The target is a bacterial type II toxin-antitoxin system RelE/ParE family toxin.

Target sequence: MAYQITIRKRAVKILEDINEPFYSKIKKAVYSLADNPRPTGYKKLKGRNGYRIRVSNYRIIYEVFDDVLLVDVITLGHRKDIY

Starting minibinder sequence: MFEVEFKPKNNMLLVEVLEPGVDSVALYDVPKLNYDDKDIKERKNFIKKEFEKAKKKLEKKKGKVDSIKDFAKIFRAAKSPVEKKLEEIVKRNQ

Computed backbone of the complex, before any changes:
Amino acid sequence: MAYQITIRKRAVKILEDINEPFYSKIKKAVYSLADNPRPTGYKKLKGRNGYRIRVSNYRIIYEVFDDVLLVDVITLGHRKDIY
Amino acid sequence: MFEVEFKPKNNMLLVEVLEPGVDSVALYDVPKLNYDDKDIKERKNFIKKEFEKAKKKLEKKKGKVDSIKDFAKIFRAAKSPVEKKLEEIVKRNQ
Repeated sequence: MAYQITIRKRAVKILEDINEPFYSKIKKAVYSLADNPRPTGYKKLKGRNGYRIRVSNYRIIYEVFDDVLLVDVITLGHRKDIY
Repeated sequence: MFEVEFKPKNNMLLVEVLEPGVDSVALYDVPKLNYDDKDIKERKNFIKKEFEKAKKKLEKKKGKVDSIKDFAKIFRAAKSPVEKKLEEIVKRNQ
């Protein structure tokens, strides 16, 4: 059963400005969360709700609502900038 | 109310909820297509109508619809008709 993907407006803005080949890789990773919101390499965040996955030097921060089958992408960014 | 934005450079379609406190959009991957102004308006109107229909059905069941979880249900309910329409448009333009 596939999860609905939503993404915060700020994260959309960040995604739009990312150059290839990373743009396509990140977009594909985000869409894949619909089929598996806890894929290989995921980490549960400490001190906040949510999870992260890595795509190259980028991290994608998202929350999962299993009761309504929702993945909400909170933010994304280069590992040096996401802190 | 819903707002639909095509982002052809990014092969994306965004559906934004015009509701205070909802800061997330639904994201659809859209194949690169040739668009003209008529096709874009017609597509936006169809998509808005599908989301409004799904919203009205949920409102009848639970009342006020104002959370991201509520809109997740709406987006899921509207997903199949929207994707079917987009596939038809792709076929017609090939």

All structures and binding effects here are computed, so read them as predictions rather than measurements.

## Variant 1

Our model suggests that p.Val25Met with p.Lys69Asn enhances recognition of the target, and this becomes the working design. On the binder's third strand, Met25 keeps the backbone hydrogen bond to target Ile7 and extends its packing from target Lys9 to Val12. In the second helix, Asn69 gives up a salt bridge to target Asp67. The added packing may outweigh that loss, but neither mutation is tested alone.

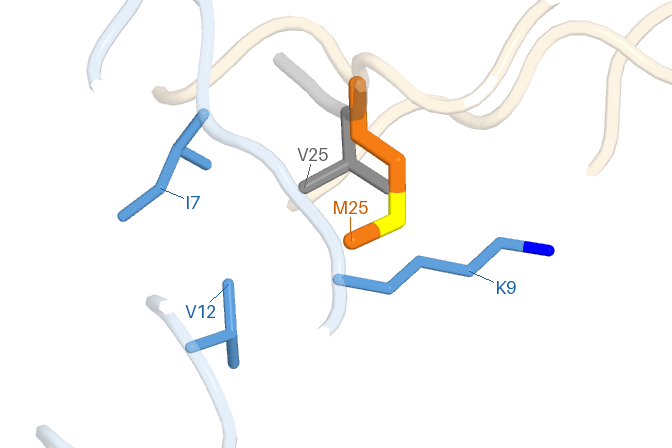
Close-up of p.Val25Met, with the old side chain gray, the new one orange, and target Ile7, Lys9 and Val12 blue. The close-ups each come from a single predicted structure, whose polar contacts are dashed; the description keeps to bonds found in a majority of the models.

## Variant 2

With p.Asn10Thr and p.Met25Val, the binder is expected to bind much less tightly. Binder loop residue 10 trades its backbone hydrogen bonds to target Tyr23 and Lys27 for packing against target Glu16 and Tyr23. Its neighbor Asn11 also loses hydrogen bonds, and Val25 falls short of target Val12. The disturbed loop plausibly contributes.

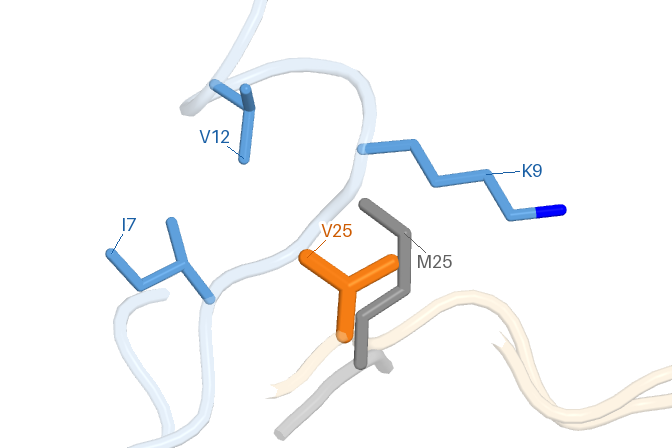
Mutation p.Met25Val beside target Ile7, Lys9 and Val12.

## Variant 3

Consider p.Asp23Ile with p.Leu27Phe, a pair predicted to worsen binding sharply. In the working design, loop residue Asp23 rests against target Arg8, while third-strand Leu27 nestles among target Ile5, Ile7 and Tyr31. A rigid ring may fit there poorly, but the variant has no reliable modeled placement to check.

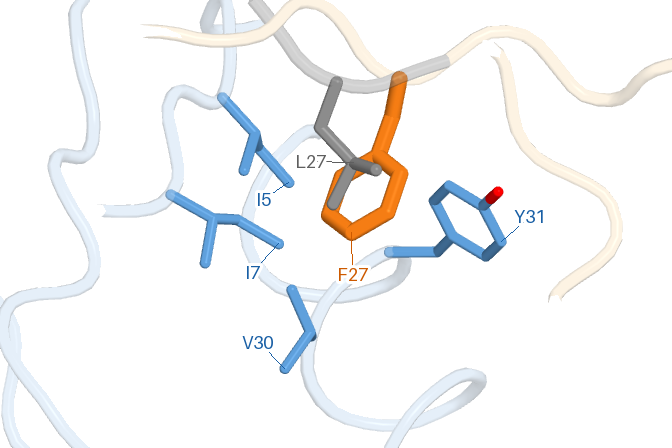
Mutation p.Leu27Phe among target Ile5, Ile7, Val30 and Tyr31.

## Variant 4

Once p.Ala26Ser and p.Lys79Phe are introduced, binding is expected to decrease relative to the working design. Third-strand position 26 only grazes the target either way, and helical Phe79 gains packing against target Gln4. The cost may lie elsewhere: binder Asn10 and Asn11 lose hydrogen bonds, although binder Lys9 gains others.

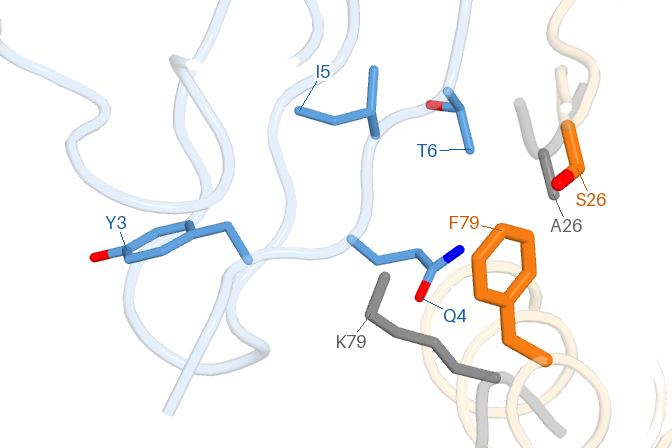
Mutations p.Lys79Phe and p.Ala26Ser near target Tyr3, Gln4, Ile5 and Thr6.

## Variant 5

Our model suggests that p.Ala26Gly with p.Asn69Ser hinders recognition. Both positions make only glancing contact before and after, but hydrogen bonds disappear from binder Asn11 to target Lys27 and from binder Arg76 to target Ala2. Glycine's flexibility could loosen the strand.

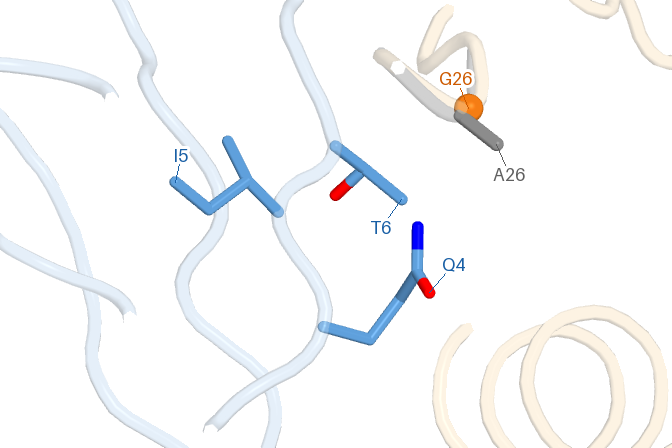
Mutation p.Ala26Gly opposite target Gln4, Ile5 and Thr6.

## Variant 6

With p.Lys7Arg, p.Asn10Leu and p.Asn11Tyr, the binder is expected to bind far less tightly. The working design's first-strand Lys7 forms a salt bridge with target Glu16, and its Asn10 and Asn11 together hydrogen-bond to target Tyr23, Lys27 and Tyr31. Bulkier residues may upset this polar network, though the new complex is too uncertain to tell.

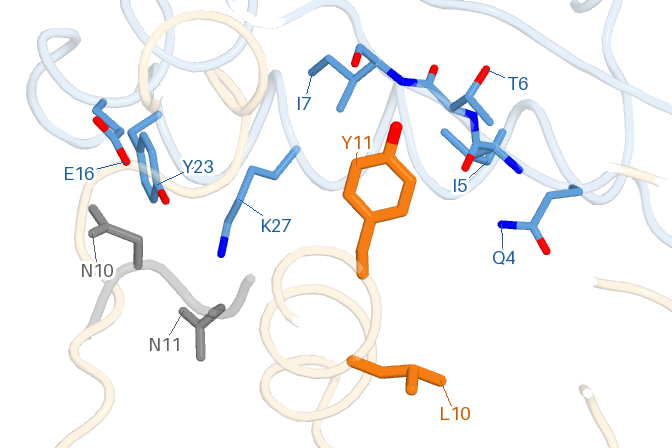
Mutations p.Asn11Tyr and p.Asn10Leu laid onto the working design's pose, with target residues including Glu16, Tyr23 and Lys27.

## Variant 7

Consider p.Ala26Ser, p.Leu27Gly and p.Asp29Val, which together greatly worsen predicted binding. All sit on the binder's third strand, and no dependable arrangement emerges. Glycine removes the side chain that fills the target's Ile5, Ile7 and Tyr31 patch, a likely cost, while valine replaces an aspartate that also leans on Tyr31.

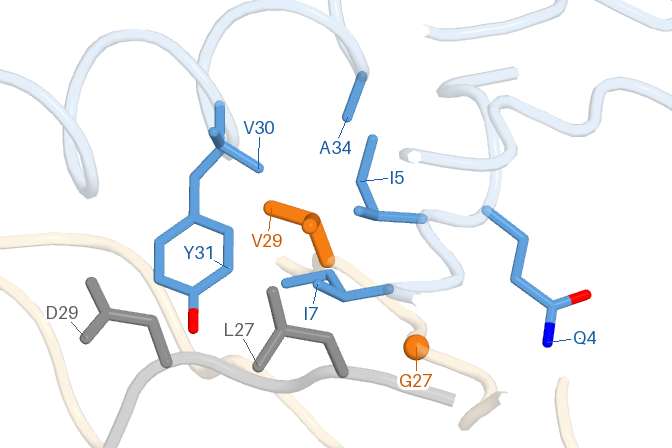
Mutations p.Leu27Gly and p.Asp29Val with target residues including Ile5, Ile7 and Tyr31.

## Variant 8

Once p.Glu16Phe, p.Arg76Val and p.Lys79Gln are made, binding is expected to fall far below the working design's. On the binder's second strand, phenylalanine cannot keep Glu16's salt bridge to target Lys9. In the helix, valine cannot reproduce Arg76's hydrogen bonds to the target backbone at Ala2 and Leu69, while Lys79 has little contact to lose. Without a trustworthy complex, the cause stays unresolved.

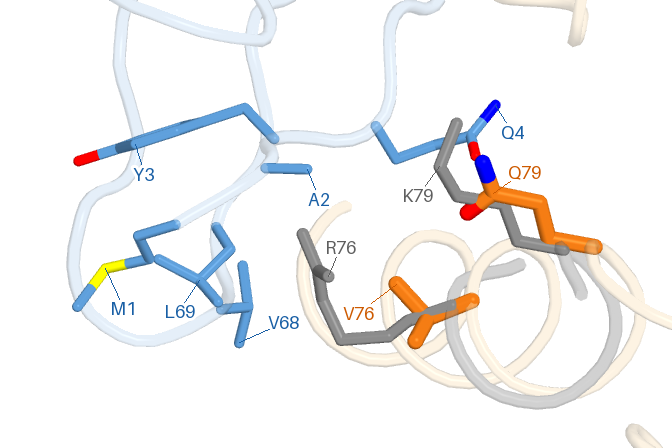
Mutations p.Arg76Val and p.Lys79Gln with target residues including Ala2, Gln4 and Leu69.

## Variant 9

Our model suggests that combining p.Asp23Glu, p.Ala26Leu and p.Leu27Phe hinders recognition. Binder Glu23 gains a backbone hydrogen bond with target Lys9, and Leu26 stays peripheral. Phe27 reaches target Val30 but loses backbone pairing and packing with target Ile5. Binder Asn10 and Asn11 also lose their bonds to target Lys27, and the Glu16 residues of both chains draw close, so repulsion may contribute.

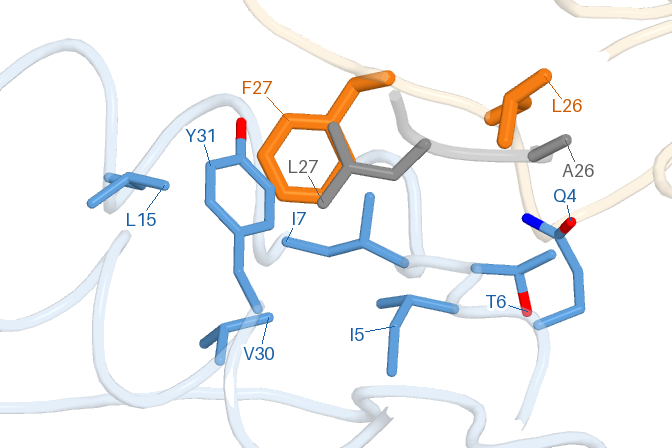
Mutations p.Leu27Phe and p.Ala26Leu with target residues including Ile5, Ile7, Val30 and Tyr31.

## Variant 10

With p.Glu16Tyr, p.Leu27Glu and p.Ala72Phe, the binder is expected to bind much more weakly. Its placement is uncertain, but chemistry offers possible reasons. Tyr16 lacks the charge to pair with target Lys9, Glu27 brings charge to a hydrophobic patch, and helical Phe72 adds bulk where alanine already meets target Val68 and Leu70.

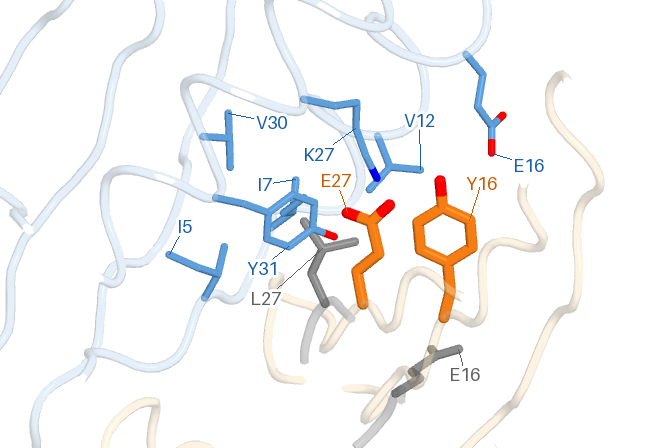
Mutations p.Leu27Glu and p.Glu16Tyr with target residues including Ile7, Val12 and Tyr31.

## Variant 11

Consider p.Leu27Pro, p.Asn69Asp and p.Arg76Leu, a set predicted to worsen binding severely. The model cannot settle on a complex. Proline lacks a backbone NH and may distort the binder strand where it pairs with target Ile5. Asp69 could repel target Asp67, and Leu76 cannot make arginine's side-chain hydrogen bonds.

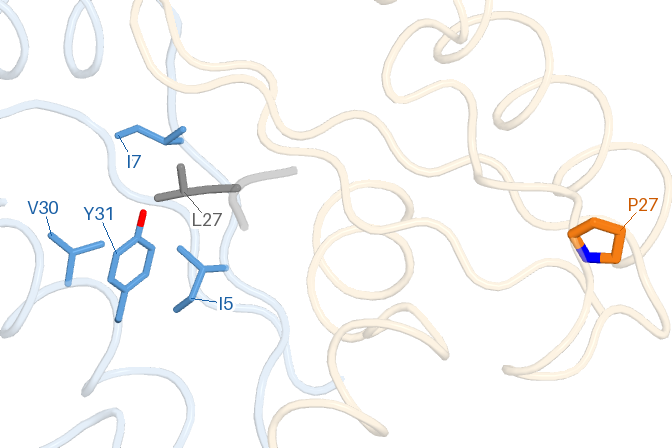
Mutation p.Leu27Pro laid onto the working design's pose, beside target Ile5, Ile7, Val30 and Tyr31.

## Variant 12

Once p.Met25Val, p.Leu27Ile and p.Phe75Ile are combined, binding is expected to increase, making this the working design. The mutated sites explain little, since each sheds a target partner: Val25 loses Val12, Ile27 loses Ile5, and helical Ile75 loses Thr6. Elsewhere, binder Asp29 gains a salt bridge to target Lys27, and binder Ile68 and Phe71 settle against target Asp72 and Thr6, respectively. The interface may seat better overall, perhaps helped by the strand preference of β-branched residues at 25 and 27.

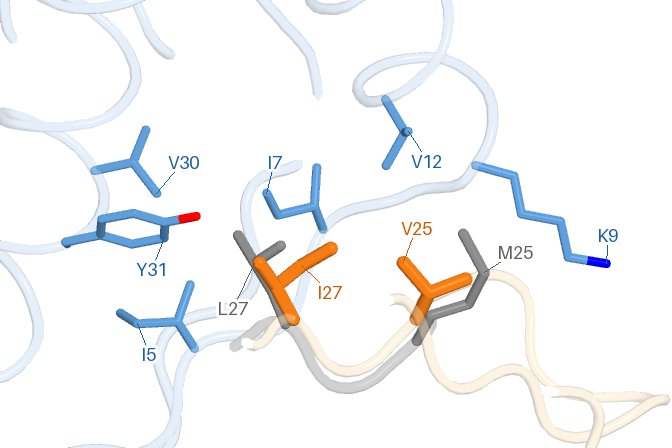
Mutations p.Leu27Ile and p.Met25Val with target residues including Ile7, Lys9, Val12 and Tyr31.

## Variant 13

Our model suggests that p.Lys7Ser with p.Asn69Lys enhances recognition, and both join the working design. Binder Ser7 replaces a salt bridge to target Glu16 with a hydrogen bond, while nearby Asn10 engages target Tyr23 more fully. Where Asn69 meets only target Val68, Lys69 also lies along target Phe65 and forms a salt bridge with Asp67. Lysine's long aliphatic stem and charged tip seem suited to that mixed surface, though either mutation could drive the gain.

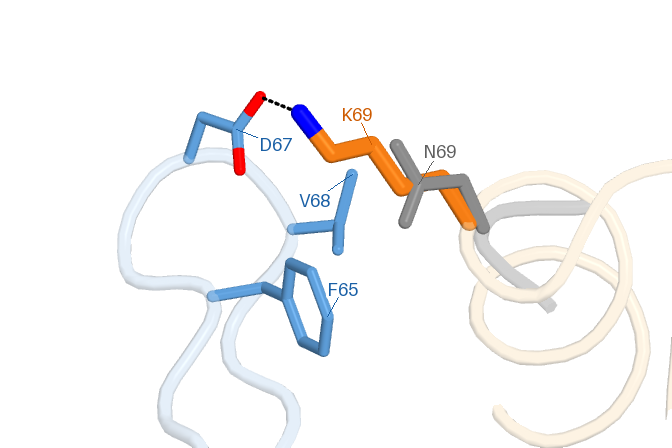
Mutation p.Asn69Lys beside target Phe65, Asp67 and Val68.

## Variant 14

With p.Leu14Tyr and p.Ala72Leu, the binder is expected to bind less tightly. Second-strand Tyr14 keeps contact with target Val12 and adds a hydrogen bond to target Glu16, while Leu72 adds packing against target Gln4. However, binder Asn10 loses its hydrogen bonds to target Tyr23, so the extra bulk may shift the loop.

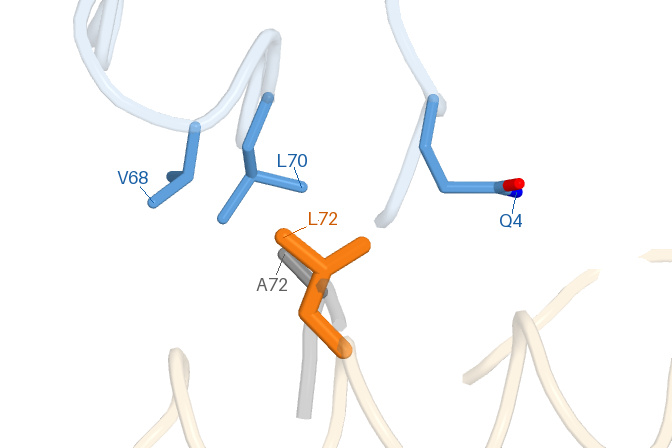
Mutation p.Ala72Leu near target Gln4, Val68 and Leu70.

## Variant 15

Consider p.Lys73Ile with p.Arg76Ser, which leaves predicted binding about the same, so the working design stands. Helical position 73 only brushes target Val68 either way. Ser76 loses arginine's hydrogen bonds to the backbone of target Ala2, Val68 and Leu69, suggesting that they matter less than they appear to, unless Ile73 compensates.

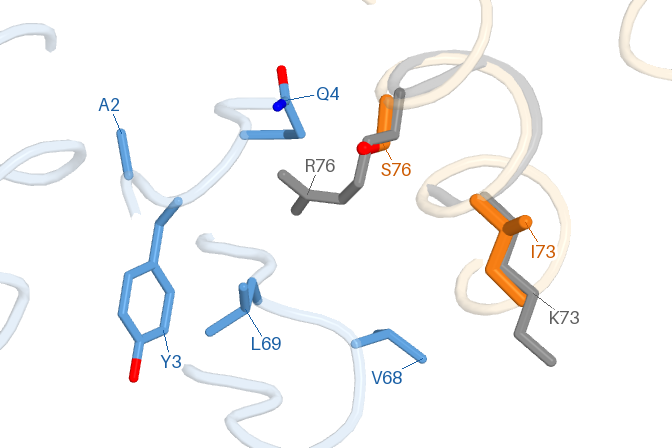
Mutations p.Arg76Ser and p.Lys73Ile with target residues including Ala2, Val68 and Leu69.

## Variant 16

Once p.Ser24Ile and p.Arg76Lys are introduced, binding is expected to drop steeply relative to the working design. Third-strand Ile24 swaps a hydrogen bond to target Asp72 for packing against target Thr6, and Lys76 hardly reaches the target. Binder Glu16 also loses its salt bridge to target Lys9. Since variant 15 tolerates losing Arg76, position 24 is the likelier cause, though it is not isolated.

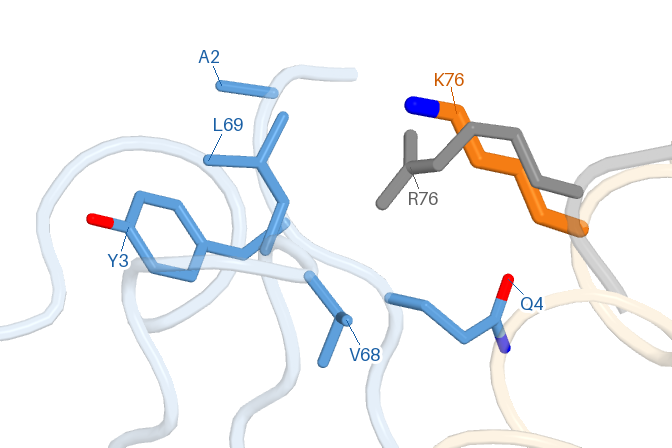
Mutation p.Arg76Lys near target Ala2, Tyr3, Gln4, Val68 and Leu69.

## What the predictions favor

Variant 13 is the best overall and is predicted to bind far better than the start. Its net mutations are p.Lys7Ser, p.Leu27Ile and p.Phe75Ile, since positions 25 and 69 return to their starting residues.

Final sequence: MFEVEFSPKNNMLLVEVLEPGVDSVAIYDVPKLNYDDKDIKERKNFIKKEFEKAKKKLEKKKGKVDSIKDFAKIIRAAKSPVEKKLEEIVKRNQ

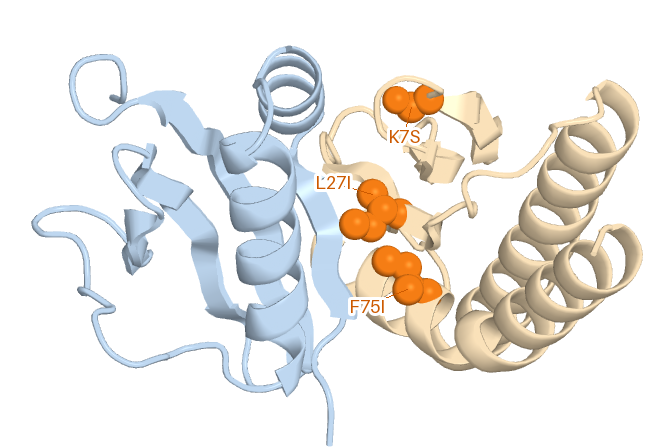
The final complex, with the target pale blue, the binder pale orange, and side chains that differ from the start as orange spheres.

The predictions favor a binder strand that pairs with the target backbone, here through Val25 to target Ile7 and the preceding loop's Asp23 to target Lys9. Medium aliphatic side chains suit this strand: valine or methionine at 25, and isoleucine or leucine at 27 against target Ile7 and Tyr31.

Around that core, they favor matched polar partners. Acidic binder Glu16 and Asp29 face target Lys9 and Lys27, small Ser7 and Ser24 bond to target Glu16 and Asp72, and Asn10 holds the loop against target Tyr23. On the binder helix, Ile68 and a small Ala72 cover target Leu70, Ile75 meets target Gln4, and Lys69 pairs with target Asp67. Arg76 appears replaceable.

The predictions disfavor variants with glycine, proline, glutamate or phenylalanine at binder position 27, aromatics at 16, extra bulk at 24 or 72, or replacements for Asn10 or Ala26. Every variant combines mutations, so these single-position preferences remain inferences.